Side-chain changes in an antibody Fv against a winged helix-turn-helix domain

The binder covers one face of a helix, part of the nearby N-terminal segment and the edge of a loop, a surface that mixes hydrophobic and charged side chains. The target is a winged helix-turn-helix domain-containing protein from Pseudomonadota. All structures and outcomes described here come from computation, and none from experiment.

Target sequence: MTKSTRKDFRMVGPKPQTHLLLDHFSDKSSITAVEAAALYRIRSLSRRIVDLKKEGHRFSKQHSVDPTGQRYVRYHYLGLSQSGSAV

Starting antibody Fv: VH: EVQLVESGGGVVQPGRSLRLSCAASGFIIALSHMHWVRQAPGKGLEWVAVISRVGGPTYYADSVKGRFTISRDNSKSTLYLQMNNLRAEDTAVYYCARQLLTRSSSSGGYTFFFKYWGQGTLVTVSS VL: QSVLTQPPSVSAAPGQKVTISCSGSSSNSGDFYASWYQQLPGTAPKLLIYDNSNKPSGIPDRFSGSKSGTSATLGITGLQTGDEADYYCGTDDSGFYRYVFGGGTKLTVL

Numbering runs sequentially along each chain, without an antibody numbering scheme. Binder residues are labelled heavy or light. Each variant is built on the running best, initially the starting design, and compared with it.

Variant 1. Isoleucine is put in place of heavy Phe27, a CDR-H1 residue resting against target Ser26. Predicted binding is reduced, and the starting design is kept. The complex cannot be modelled with confidence, so any explanation is tentative: the flat ring may support the loop better than a branched side chain.

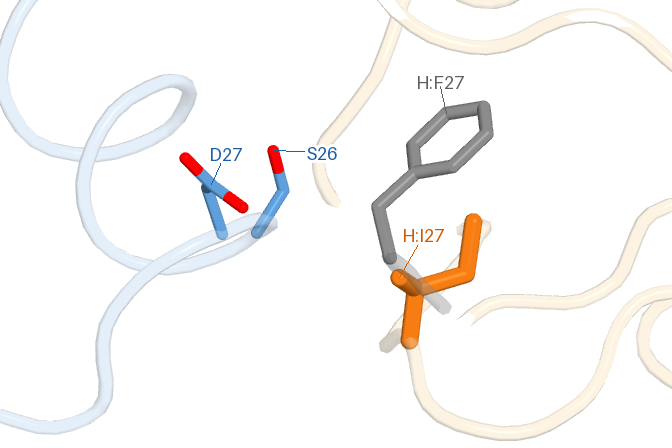
Isoleucine in place of heavy Phe27 near target Ser26 and Asp27, with the old side chain gray, the new one orange and target residues blue. In every panel, a dashed line is a polar contact in that particular model; the description keeps to bonds found in a majority of the models.

Variant 2. Two changes are made in CDR-L1: aspartate in place of light Ser29 and asparagine in place of light Asp31. Neither original residue touches the target consistently. Predicted affinity increases, and both changes enter the running best. The new residues also lack lasting contacts, so the interface does not explain the gain, and neither change can be credited alone.

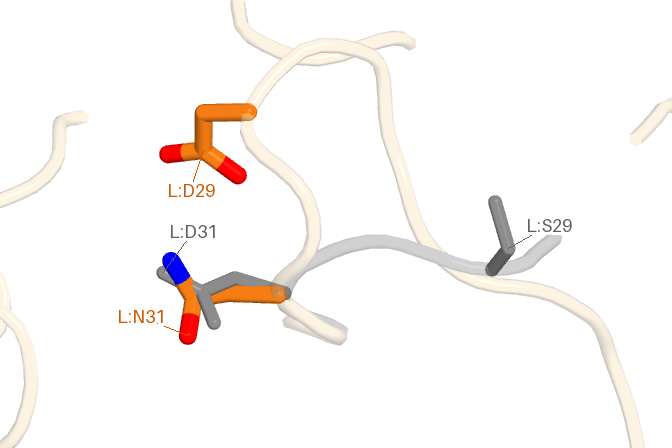
Aspartate in place of light Ser29 and asparagine in place of light Asp31, with the old binder overlaid on the new pose and no target residue near enough to draw.

Variant 3. Arginine is introduced in place of heavy Leu100, which lies in CDR-H3 against target Asp23. Predicted binding is improved, and the change is carried forward. The arginine forms salt bridges with target Asp23 and Asp27, while heavy Leu101 and Arg103 gain contacts with target Asp23 and Leu20, respectively. Heavy Val50 loses target Met11. The two aspartates sit one helical turn apart, and a long cationic side chain reaching both probably suits them better than a hydrocarbon.

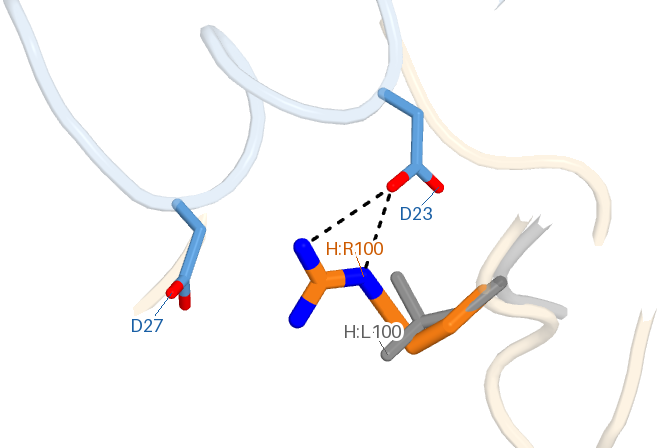
Arginine in place of heavy Leu100, with target Asp23 and Asp27.

Variant 4. This variant has tryptophan in place of light Asp92, a CDR-L3 residue with no persistent target contact. The change is predicted to be severely damaging and is discarded. No reliable pose emerges. Perhaps the bulky indole disturbs the loop or its packing against the heavy chain, since a residue can matter without touching the target.

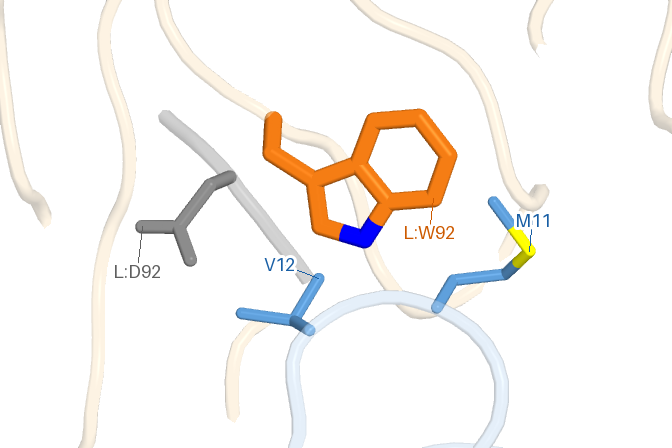
Tryptophan in place of light Asp92, with target Met11 and Val12.

Variant 5. Leucine goes in place of light Phe96, whose ring leans on target Lys7 from CDR-L3. Predicted binding is essentially unchanged, so phenylalanine stays. The leucine makes no regular contact, heavy Tyr59 loses target Phe9, and heavy Val50 regains target Met11. The contact between ring and lysine appears to contribute little.

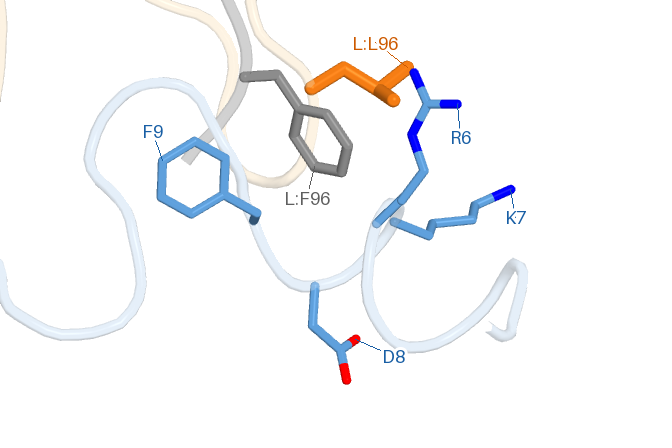
Leucine in place of light Phe96, with target Arg6, Lys7, Asp8 and Phe9.

Variant 6. In CDR-H3, leucine is tried in place of heavy Ser104, whose backbone hydrogen-bonds to target Arg41. Predicted affinity decreases, and serine is retained. The leucine only grazes that arginine, and the binder shifts, separating heavy Tyr59, Leu101 and Tyr110 from target Phe9, Val12 and Leu20, respectively. A large hydrophobic side chain may be hard to accommodate in this part of the loop.

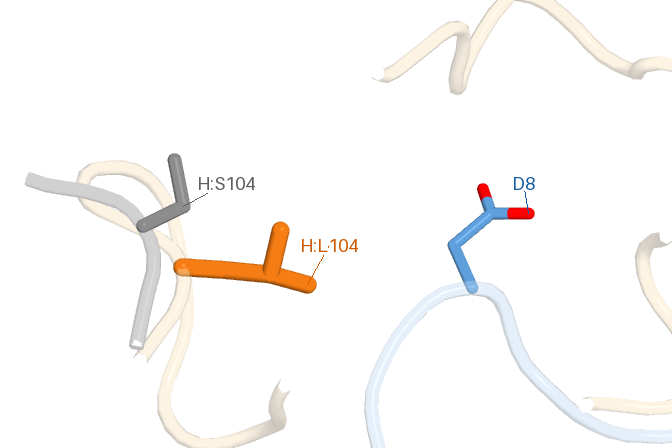
Leucine in place of heavy Ser104 near target Asp8, with the old binder overlaid on the new pose.

Variant 7. Tyrosine in place of heavy Arg53 is combined with threonine in place of light Phe96. The arginine, in CDR-H2, hydrogen-bonds to target His19 and lies against Leu22, while the phenylalanine touches target Lys7. Predicted binding is reduced, and neither change is kept. The tyrosine meets both of the arginine's partners without the hydrogen bond, and the threonine has no stable contact. As the pose moves, heavy Leu101 loses its backbone hydrogen bond and packing with target Asp23, and heavy Tyr59 loses target Phe9. The missing polar bonds may be responsible, but this pair cannot show which change is at fault.

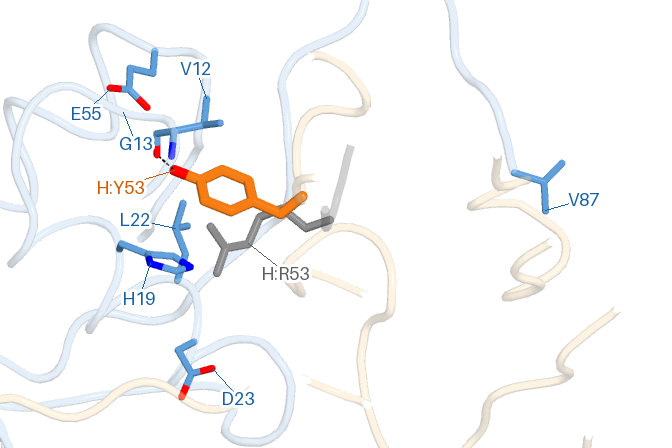
Tyrosine in place of heavy Arg53, with target residues including His19, Leu22 and Asp23.

Variant 8. Phenylalanine in place of heavy Tyr116 removes a hydroxyl from a CDR-H3 residue that just brushes target Asp27. The change is predicted to be tolerated, without a gain, and the running best stands. The faint contact disappears, suggesting that the hydroxyl does little at this edge of the interface.

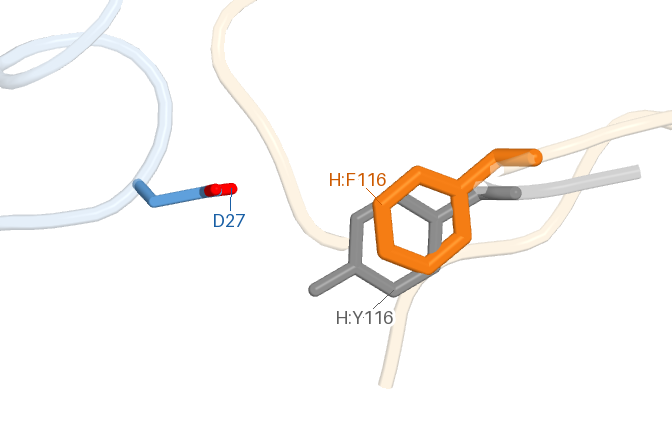
Phenylalanine in place of heavy Tyr116, with target Asp27.

Variant 9. Glutamate is placed in CDR-H2 in place of heavy Tyr59, which rests on target Phe9. Predicted affinity stays about level, and the change is not adopted. The glutamate scarcely reaches target Met1. Heavy Pro57 gains target Asp8, while heavy His33 and Leu101 lose target Met11 and Val12, respectively. This aromatic contact seems dispensable, possibly because the neighbors readjust.

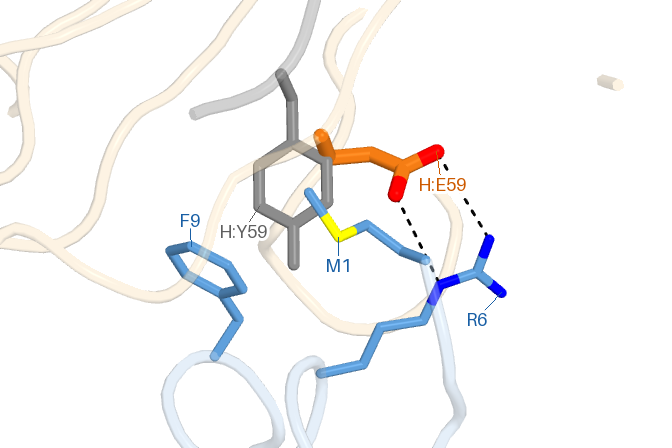
Glutamate in place of heavy Tyr59, with target Met1, Arg6 and Phe9.

Variant 10. Asparagine in place of heavy Gln99 shortens a CDR-H3 side chain that lightly touches target Met11 and Asp23. Predicted binding is unchanged, and glutamine remains. The asparagine keeps both marginal contacts, and heavy Arg100 loses its packing against target Asp27 but not the salt bridge. Either amide appears to serve.

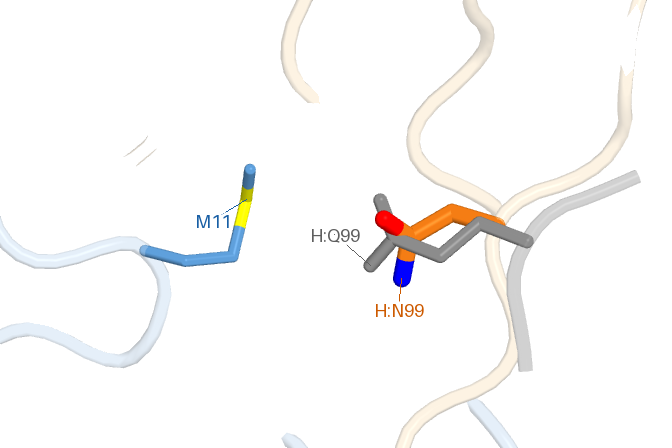
Asparagine in place of heavy Gln99, with target Met11.

Variant 11. Methionine is used in place of heavy Tyr110, a CDR-H3 residue covering target Val12, Pro16 and Leu20. The change is predicted to be neutral and is set aside. Methionine still covers the proline and leucine, although it misses the valine, and heavy His33 and Leu101 lose target Met11 and Val12, respectively. This patch seems to need hydrophobic bulk more than an aromatic ring.

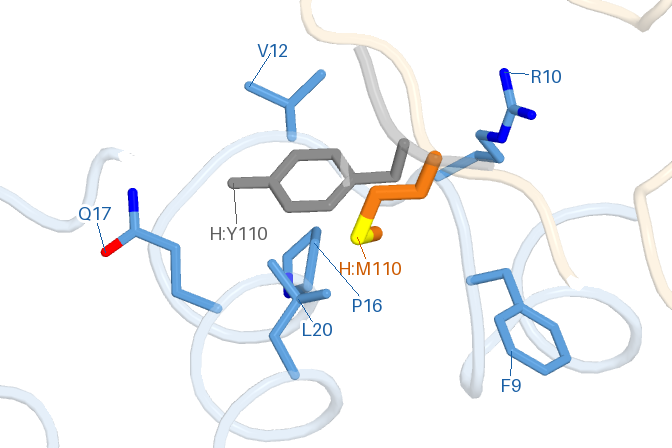
Methionine in place of heavy Tyr110, with target residues including Val12, Pro16 and Leu20.

Variant 12. CDR-H3 receives lysine in place of heavy Leu101 and valine in place of heavy Arg103. The leucine nestles among target Met11, Val12, His19, Leu20 and Asp23, with a backbone hydrogen bond to the last. The arginine touches target Leu20 and hydrogen-bonds to target Arg41, despite their like charges. Predicted affinity decreases sharply, and both changes are dropped. The pose is too uncertain to assign contacts. Burying a lysine in a largely hydrophobic site is a plausible cause, although the valine may contribute.

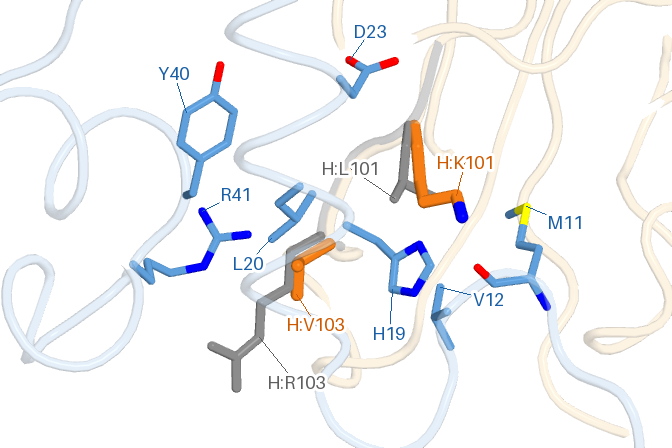
Lysine in place of heavy Leu101 and valine in place of heavy Arg103, overlaid on the earlier pose with target residues including Met11, Leu20 and Arg41.

Variant 13. Glutamine stands in place of heavy Ser105, a CDR-H3 residue in glancing contact with target Arg41. Predicted binding is much the same, so the running best keeps serine. The longer side chain skims target Leu39 as well as Arg41, probably too loosely to matter.

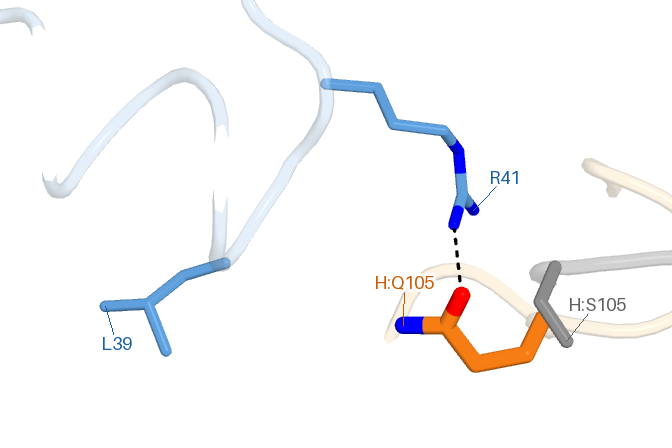
Glutamine in place of heavy Ser105, with target Leu39 and Arg41.

Variant 14. Glutamate in place of heavy Arg98 reverses a charge at the base of CDR-H3. The arginine hydrogen-bonds to target Ser26 and forms a salt bridge with Asp27. Predicted binding is greatly reduced, and arginine is retained. No dependable pose is obtained, but the likely reason is electrostatic: a carboxylate would forfeit the salt bridge and repel the acidic face of the helix.

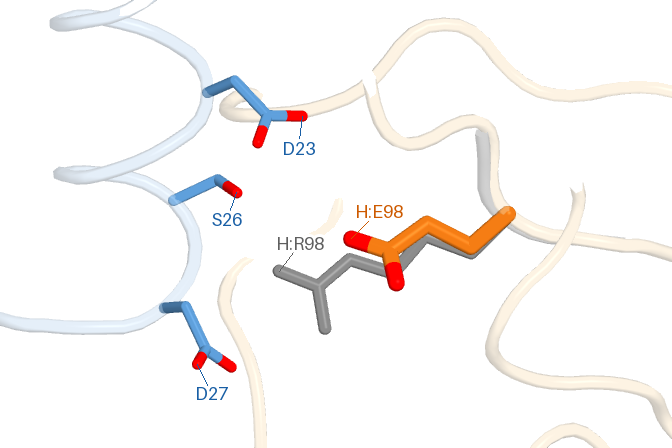
Glutamate in place of heavy Arg98, overlaid on the earlier pose with target Asp23, Ser26 and Asp27.

Variant 15. Glutamate is introduced in place of heavy Pro57, which touches target Phe9 from CDR-H2. The change is predicted to be advantageous and joins the running best. The glutamate hydrogen-bonds to the backbone of target Arg6, Lys7 and Asp8 and lies against Arg6, Asp8 and Phe9. Heavy Ser52 gains a hydrogen bond to target Asp8, and heavy Tyr110 reaches target Met11, though heavy His33, Arg100 and Leu101 each give up some packing. A carboxylate can accept hydrogen bonds from several backbone amides at once, which probably outweighs the nearby negative charge of target Asp8.

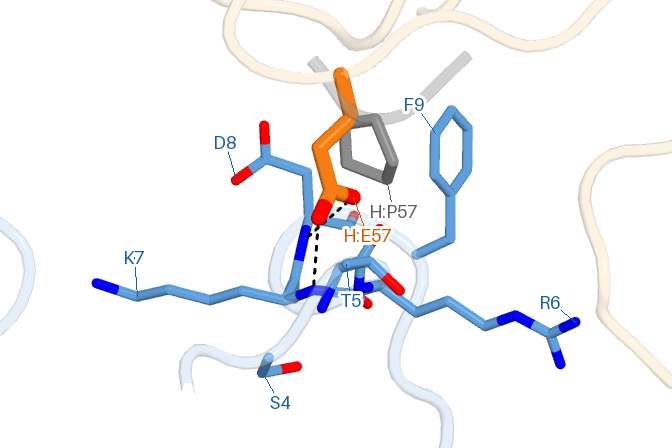
Glutamate in place of heavy Pro57, with the target segment from Ser4 to Phe9.

Variant 16. Phenylalanine in place of heavy Arg103 is paired with glycine in place of heavy Ser104. At this stage the arginine lies against target Arg41 with a backbone hydrogen bond, while the serine hardly touches it. Predicted affinity is about unchanged, and the pair is not kept. The phenylalanine only brushes target Arg41, the glycine has no lasting contact, and heavy Arg53 gains a salt bridge to target Asp23. That bridge and relief of charge repulsion may offset the losses. Heavy Arg103 thus seems replaceable, which casts more suspicion on the lysine in variant 12.

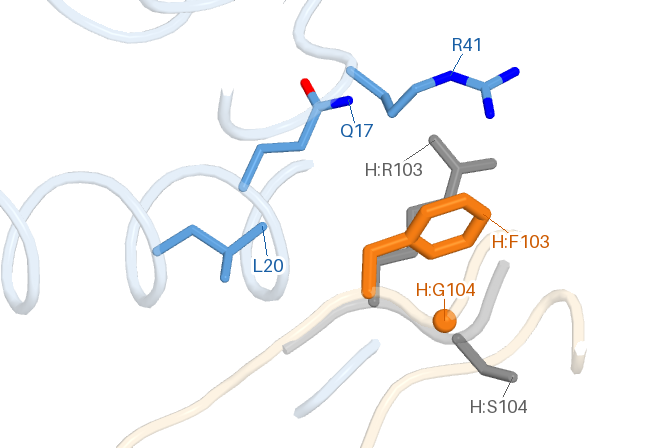
Phenylalanine in place of heavy Arg103 and glycine in place of heavy Ser104, with target Gln17, Leu20 and Arg41.

Variant 17. Tyrosine in place of heavy Arg53 is now tested alone. The arginine still hydrogen-bonds to target His19 and rests on Leu22. Predicted binding is strongly reduced, and the change is rejected. The tyrosine keeps only the leucine contact, and the binder shifts, detaching heavy Val50 from target Phe9 and heavy Ser52 from target Asp8. Both tyrosine variants lose the histidine bond and move the pose, suggesting that the arginine helps set the binder's position.

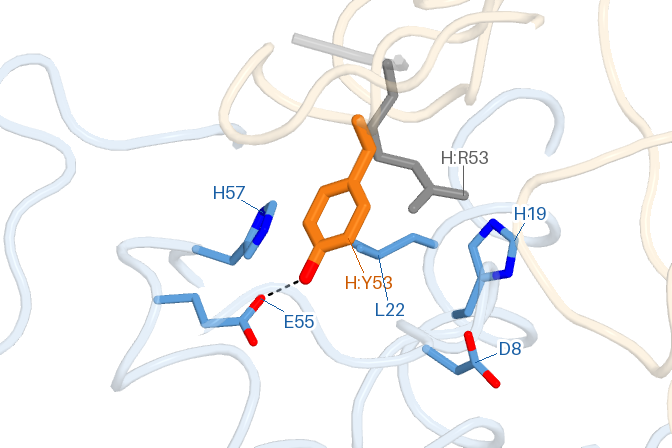
Tyrosine in place of heavy Arg53, with target Asp8, His19, Leu22, Glu55 and His57.

The best design overall is variant 15, which carries light Asp29 and Asn31 together with heavy Glu57 and Arg100. Its interface is modelled with confidence, and its predicted binding is greatly improved over the start.

Final antibody Fv: VH: EVQLVESGGGVVQPGRSLRLSCAASGFIIALSHMHWVRQAPGKGLEWVAVISRVGGETYYADSVKGRFTISRDNSKSTLYLQMNNLRAEDTAVYYCARQRLTRSSSSGGYTFFFKYWGQGTLVTVSS VL: QSVLTQPPSVSAAPGQKVTISCSGSSSNDGNFYASWYQQLPGTAPKLLIYDNSNKPSGIPDRFSGSKSGTSATLGITGLQTGDEADYYCGTDDSGFYRYVFGGGTKLTVL

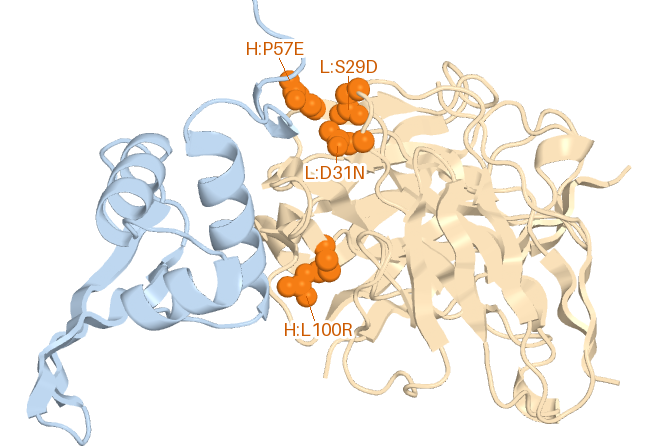
The final complex, with the target pale blue, the binder pale orange and side chains that differ from the start as orange spheres.

Against this target, the predictions favor positive charge facing Asp23 and Asp27, supplied by arginines at heavy 98 and 100. They also favor arginine at heavy 53, bonded to target His19, and glutamate at heavy 57, bonded to the target backbone from Arg6 to Asp8. Hydrophobic side chains at heavy 101 and 110 cover the patch around target Met11 and Leu20, with tyrosine or methionine serving at 110. Heavy Leu31 covers target Leu22, Phe25 and Tyr77, and heavy Ile28 bonds backbone to backbone with target Ser26, although neither was varied. The light Asp29 and Asn31 pair is favored for reasons the contacts do not reveal.

The predictions argue against an acid at heavy 98, tyrosine at heavy 53, isoleucine at heavy 27, leucine at heavy 104, tryptophan at light 92 and, probably, lysine at heavy 101. Marginal contacts, such as those at heavy 99, 105 and 116, tolerate the changes tried but offer no predicted gain.